Nanobody substitutions against a stress-response A/B barrel protein

The target is a stress-response A/B barrel domain-containing protein from Desulfovibrionaceae.

Target sequence: MLKHIVWWTLKDEAEGATGAENGRKMLEMLRGLEGRIPSLRSIDVSMEFLGSTTEPCQIILLSTHDDAEGLKAYAEHPEHMKCVEFIKKIVASRKAIDFIV

Starting nanobody, the first template (numbered sequentially, not by an antibody scheme): QVQLQESGGGLVQAGGSLRLSCAAAGRPISDFFMGWFRQAPGKEREFVGTMGAFLGTTYYADSVKGRFIISRDNAKNTVYLQMNSLKPEDTAVYYCAADQDASLSTGFTDYWGQGTQVTVSS

Folding the sequences together gives this model.
């Protein structure tokens, strides 16, 4: 099983909206992928962080896939590609970790 | 590093067709999600379409879906934009772009071409 973790910070303003407004839209779009991409086994997305958080982060995603091929199929799925084209406009930074369990 | 150069722009009558080419040098286009963007005078650059690196899946903006077709020729290291049923509102500078891995990358479009002008007369 492969786990894909991504966390972002957002531009203060982009696409005629604040970072907070764009983050909520991004959250809805990413959560909406659940059940629509066969290689996406599970997805969790959040904008709610505890004070113990040490990394600069405004939105985080955790997804699970069977393997690297499943992650590639997820990356190239049209519904995901649609999300990515919006995310690119509103994101200030992105970090990712992919690991096997 | 990859260098991108668009060609094939020009003047075309409304309802006509035009094919743009984007020649790449330095790295294979199969390493990238290849994309097309456009910018009309006084407007922001807008997404036109993209083709995935792994399966060649295409995704298009609603404004061009059904009229524009992205294809590639890996042997020539070139990606194409076939533009059919052109409208005056398609008038713009068209840019080729490469993103190393949209899902696994830095979240930015990594490389841009210089652009080619397309003008659609009514």
């Amino acid at each position: 099983m492969l786990k894909h973790i991504v966390w972002w910070t957002l531009k203060d303003e982009a696409e005629g909206a604040t970072g907070a407004e764009n983050g909520r839209k991004m959250l809805e779009m990413l959560r909406g992928l659940e059940g629509r991409i066969p290689s996406l086994r599970s997805i969790d997305v959040s904008m709610e962080f505890l004070g113990s958080t040490t990394e600069p982060c405004q939105i985080i995603l955790l997804s699970t896939h069977d393997d690297a091929e499943g992650l590639k199929a997820y990356a190239e799925h049209p519904e995901h590609m649609k999300c990515v084209e919006f995310i690119k406009k509103i994101v200030a930074s992105r970090k990712a970790i992919d690991f096997i369990v | 590093q990859v260098q991108l150069q668009e060609s094939g722009g020009g003047l075309v009558q409304a309802g006509g067709s035009l094919r743009l080419s984007c020649a790449a040098a330095g790295r294979p286009i199969s390493d990238f999600f290849m994309g097309w963007f456009r910018q009309a005078p006084g407007k922001e650059r807008e997404f036109v379409g993209t083709m995935g690196a792994f399966l060649g899946t295409t995704y298009y903006a609603d404004s061009v879906k059904g009229r524009f077709i992205i294809s590639r020729d890996n042997a020539k290291n070139t990606v194409y934009l076939q533009m059919n049923s052109l409208k005056p509102e398609d008038t713009a500078v068209y840019y080729c772009a490469a993103d190393q891995d949209a899902s696994l990358s830095t979240g930015f479009t990594d490389y841009w071409g210089q652009g080619t002008q397309v003008t659609v007369s009514s």

All structures and effects of substitutions described here are computed predictions, not measurements.

1. Q: In the nanobody, S103 rests against target A75, F108 grazes target K88 and A92, and I29 has no stable contact. What do I29→V, S103→P and F108→M do together? A: Predicted binding is greatly reduced, and no reliable complex emerges. Proline may distort the CDR3 loop, but its effect is not isolated.

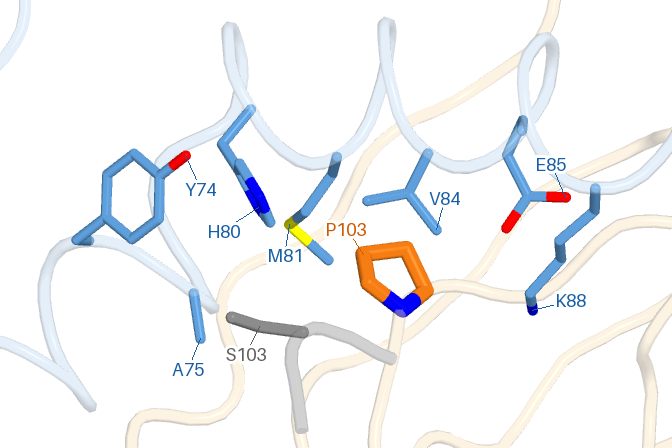
S103→P overlaid on the template's pose near target A75, M81 and V84, with the old side chain gray, the new one orange and target residues blue. Each close-up shows one of several predicted models, with close polar atoms joined by dashes; a bond that most other predictions lack is treated as absent in the text.

2. Q: T50 lightly touches target M81, as T106 does target R94. How does a variant with T50→Y and T106→Q rank? A: Far worse, with no dependable placement on the target. Both replacements are larger, so crowding is a possible cause.

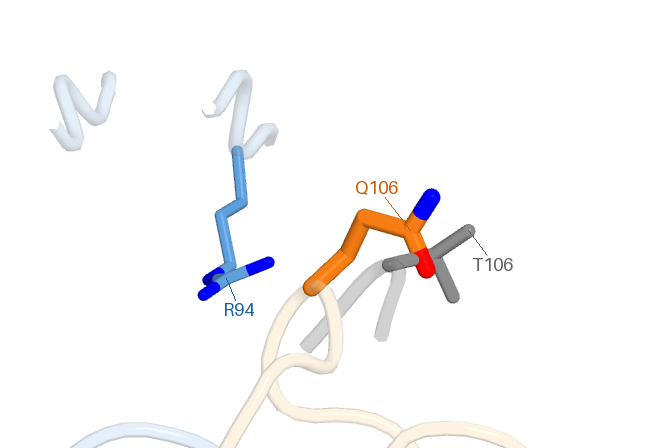
T106→Q overlaid on the template's pose, beside target R94.

3. Q: A53 skims target E76, and G107 skims target K88. What follows from A53→P and G107→Y? A: The pair is predicted to weaken binding sharply, leaving the new contacts uncertain. An aromatic ring may fit poorly at 107, though either substitution could be responsible.

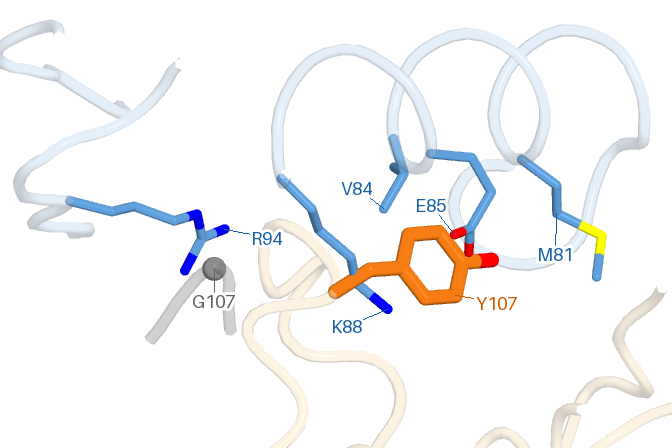
G107→Y overlaid on the template's pose, near target E85, K88 and R94.

4. Q: L55 and T57 hydrogen-bond to target E76, T57 also lies against target P78 and M81, and S105 makes a backbone hydrogen bond with target R94. What happens with L55→P, T57→L and S105→L? A: The variant ranks far worse and cannot be placed reliably. Proline lacks a backbone NH and leucine a hydroxyl, so bonding to target E76 may suffer.

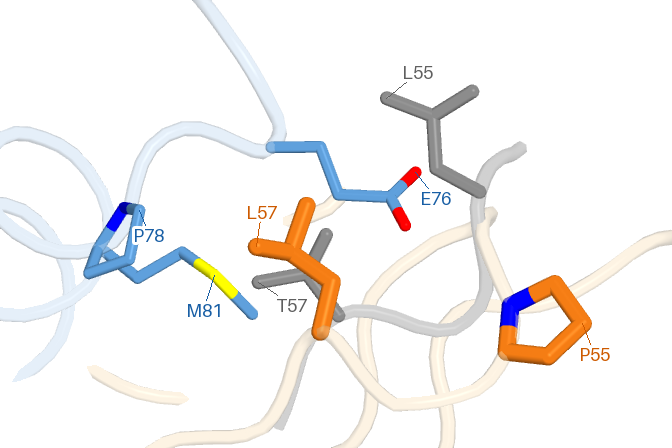
T57→L and L55→P overlaid on the template's pose, with target E76, P78 and M81.

5. Q: S105 bonds through its backbone to target R94, while G107 brushes target K88. What is the effect of S105→D and G107→E? A: Predicted binding falls steeply, with no trustworthy structure to explain why. Placing acids near basic target residues does not guarantee salt bridges.

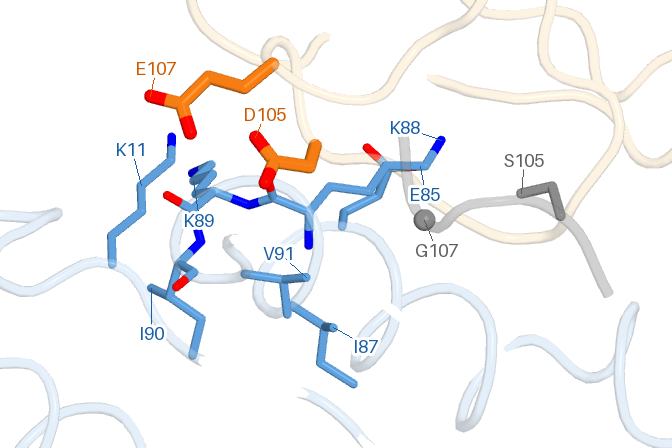
S105→D and G107→E overlaid on the template's pose, near target K11, K88 and K89.

6. Q: G56 makes a backbone hydrogen bond with target E76, and D99 a salt bridge with target K88. How do G56→N and D99→L fare? A: They rank far worse, and the binding geometry is unresolved. Leucine cannot form the salt bridge, and losing glycine may strain CDR2.

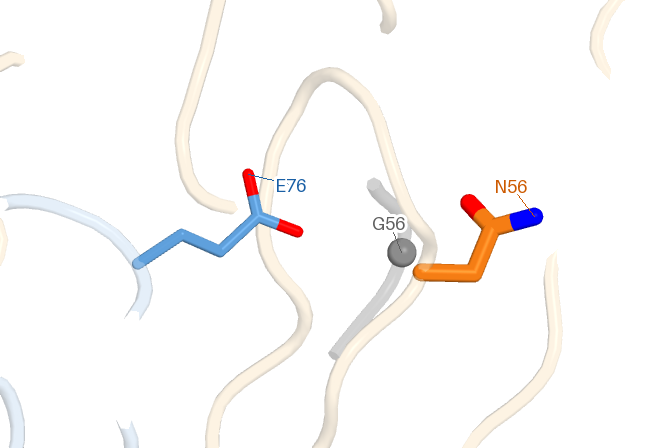
G56→N overlaid on the template's pose, beside target E76.

7. Q: G56 bonds to target E76, and Y59 lies against target M81 and K82. What do G56→L and Y59→Q change? A: Predicted binding is much reduced, without a credible complex. Leucine may restrict the loop, while polar glutamine may cover the target methionine less well.

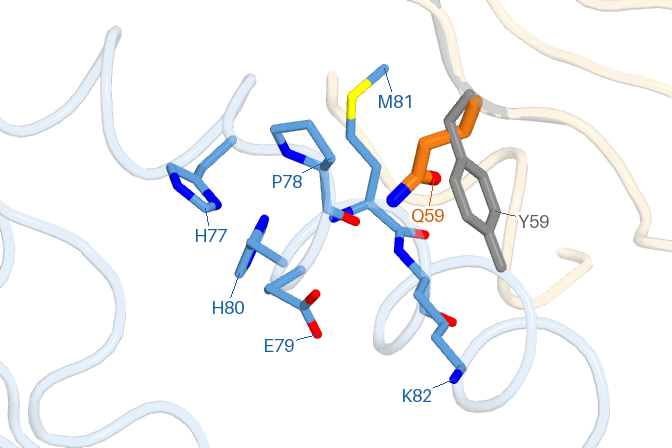
Y59→Q overlaid on the template's pose, near target P78, M81 and K82.

8. Q: L55 meets target E76 through packing and a backbone hydrogen bond, and T106 just reaches target R94. Where do L55→K and T106→P rank? A: Far below the template, with no clear docking position. Proline could bend CDR3 next to the bond between S105 and target R94, although lysine may also contribute.

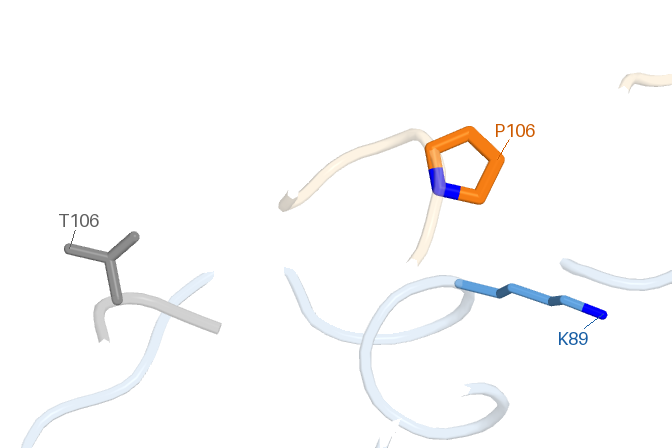
T106→P overlaid on the template's pose, beside target K89.

9. Q: Y59 covers target M81 and K82, while A102 and T109 graze target V84 and K88, respectively. What comes of Y59→M, A102→Y and T109→Q? A: They are predicted to weaken binding greatly. No contacts can be assigned with confidence, but the added bulk at 102 is one possible cause.

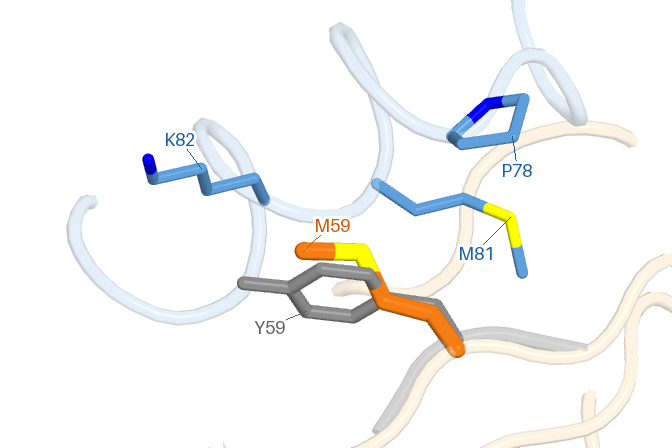
Y59→M overlaid on the template's pose, with target P78, M81 and K82.

10. Q: F54 sits against target K72 and E76, Y59 against target M81 and K82, and T109 brushes target K88. What about F54→Y, Y59→L and T109→R? A: Predicted binding is essentially unchanged, so the template stays. Y54 and L59 keep their predecessors' contacts, and R109 finds no lasting partner. This suggests that nonpolar packing at 59 can work without a ring.

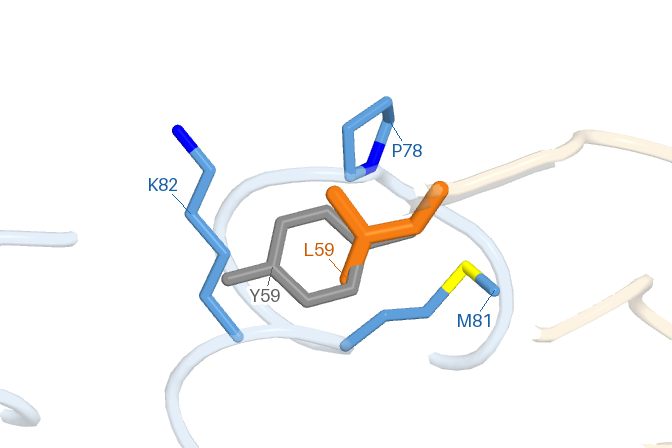
Y59→L with target P78, M81 and K82.

11. Q: S103 contacts target A75, while G107 and T109 skim target K88. How do S103→L, G107→E and T109→V compare with the template? A: They rank far worse and yield no reliable complex. Position 103 may prefer a small polar residue, but the effects cannot be separated.

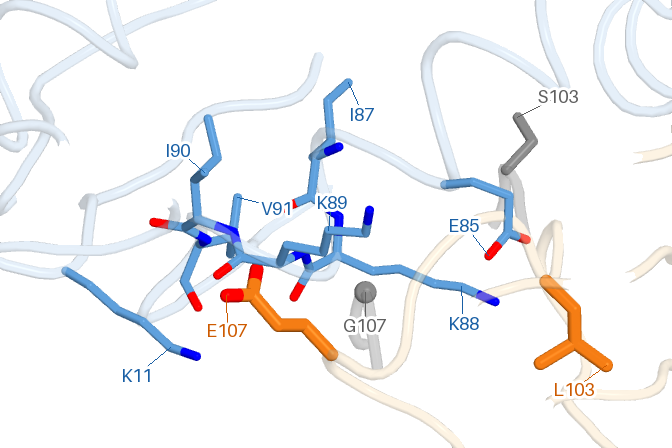
S103→L and G107→E overlaid on the template's pose, near target E85, K88 and V91.

12. Q: A53 grazes target E76, and F54 lies against target K72 and E76, making a backbone hydrogen bond with the latter. What do A53→P and F54→W do? A: Predicted binding is improved, and this variant becomes the template. P53 now presses against target E76, and W54 keeps the old contacts. Proline may steady CDR2 while the larger ring covers more of the target side chains. Evidently P53, also present in variant 3, can be accommodated.

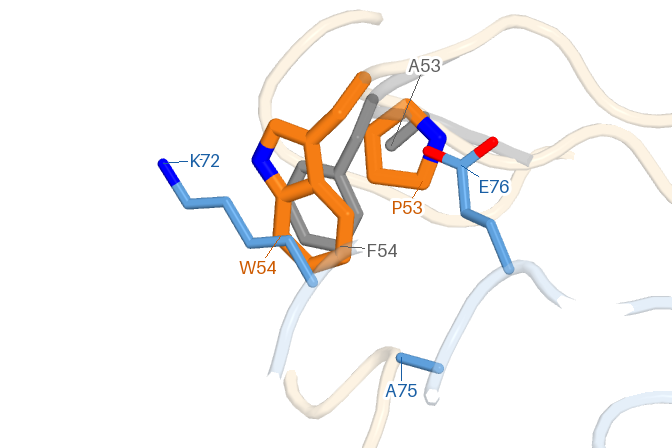
F54→W and A53→P with target K72, A75 and E76.

13. Q: P53 rests on target E76, and W54 on target K72 and E76. What follows from P53→S and W54→F? A: The variant ranks far worse, and its placement is uncertain. It differs from the starting nanobody only by serine for alanine at 53, which suggests that a polar side chain suits this position poorly.

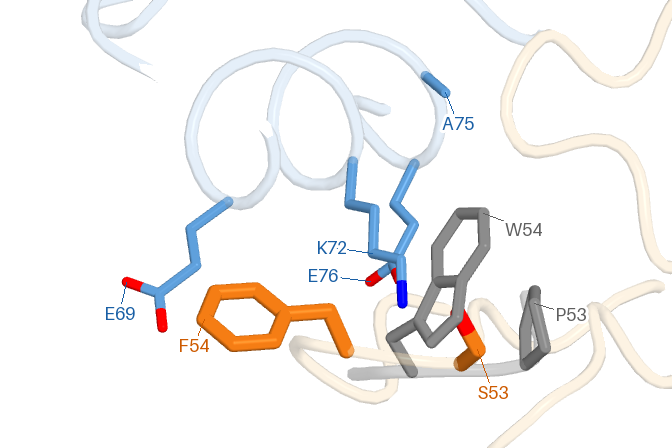
W54→F and P53→S overlaid on the template's pose, near target K72, A75 and E76.

14. Q: T57 hydrogen-bonds to target E76 and touches target P78 and M81. G107 brushes target K88 and V91, and F108 target A92. How do T57→S, G107→E and F108→M fare? A: They are predicted to strengthen binding and are carried into the template. M108 settles against target V91 and R94, while T50 gains packing with target M81 and L55 with target A73. S57 keeps part of the bonding to target E76 but loses target P78 and M81, and E107 has no stable partner. Flexible methionine may fit better than phenylalanine, though no substitution is isolated. E107 and M108 each appear in much poorer variants above, so accompanying changes matter.

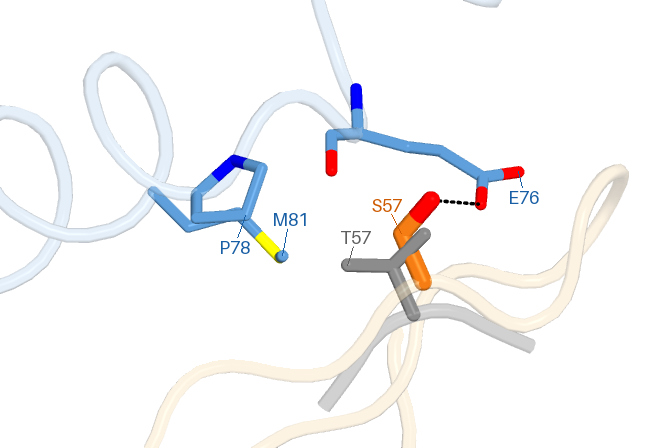
T57→S with target E76, P78 and M81.

15. Q: G56 bonds through its backbone to target E76, and S103 now has no consistent contact. What happens with G56→R and S103→R? A: Predicted binding is reduced. R56 keeps its bond and R103 adds a backbone hydrogen bond with target R94, but T50 loses its packing with target M81. The long arginines may shift the loops enough to outweigh the new bond.

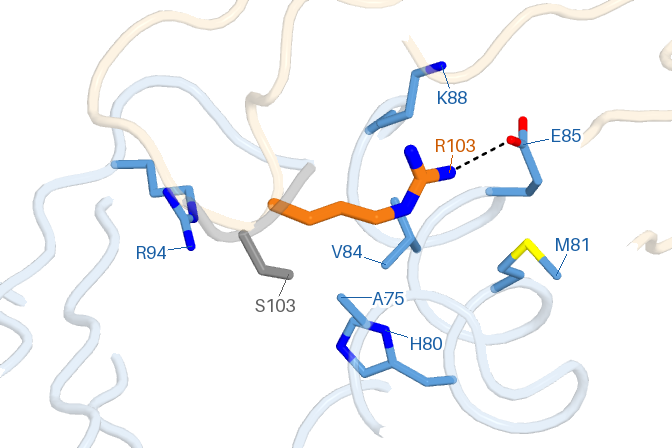
S103→R near target M81, V84 and R94.

16. Q: W54 lies against target K72 and E76, and D101 lightly touches target V84, K88 and R94. Where do W54→Y and D101→L rank? A: Worse than the template. Y54 retains the contacts, L101 grazes only target R94, and T50 again loses its packing with target M81. A smaller ring, or the removal of an acid near basic target residues, could account for this.

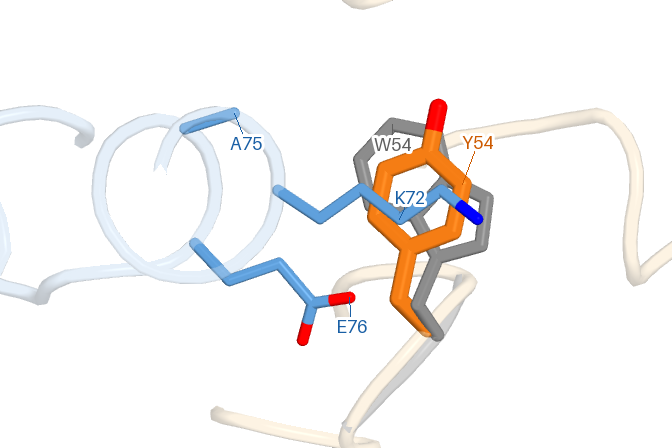
W54→Y with target K72, A75 and E76.

17. Q: Y59 spans target M81, K82 and E85, while S103 lacks a regular partner. What is the effect of Y59→W and S103→T? A: They are predicted to weaken binding greatly. W59 keeps the same partners and T103 meets target R94, but the nanobody's F33 no longer rests on target M81. Tryptophan may disturb that neighboring packing, though the contacts hardly explain so large a drop.

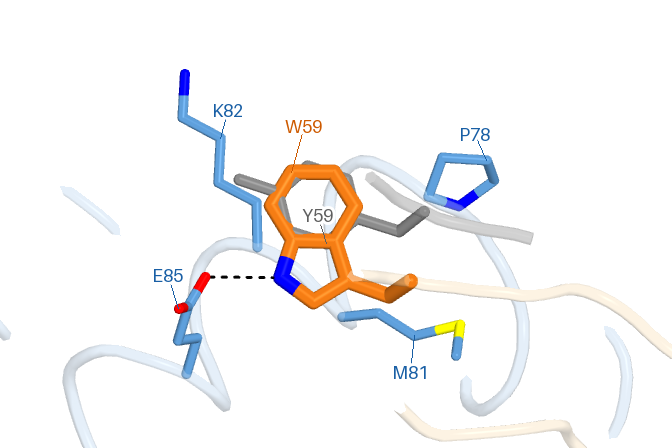
Y59→W with target P78, M81, K82 and E85.

The best design is variant 14, which carries A53→P, F54→W, T57→S, G107→E and F108→M. It ranks far better than the start, and its interface is predicted with moderate confidence.

Final sequence: QVQLQESGGGLVQAGGSLRLSCAAAGRPISDFFMGWFRQAPGKEREFVGTMGPWLGSTYYADSVKGRFIISRDNAKNTVYLQMNSLKPEDTAVYYCAADQDASLSTEMTDYWGQGTQVTVSS

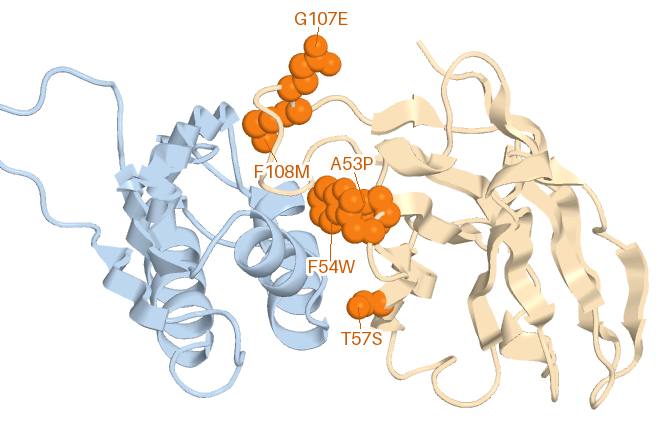
The final complex, with the target pale blue, the nanobody pale orange and side chains that differ from the start as orange spheres.

The predictions favor a CDR2 that holds target E76 through backbone hydrogen bonds from positions 54 to 57, with proline at 53, a large aromatic at 54, glycine at 56 and a small hydroxyl-bearing residue at 57. They also favor packing around target M81 by F33, T50 and Y59, though leucine appears tolerable at 59. The best design keeps F47 against target E85, an acid at 99 for target K88, L104 against target L71 and the backbone bond from S105 to target R94, and it adds a flexible nonpolar side chain at 108 against target V91 and R94.

The predictions disfavor serine at 53, proline at 55, 103 or 106, extra bulk at 50, 56, 59 or 103, and loss of the acid at 99 or 101. Most of these preferences come from combined substitutions and remain tentative for any single position.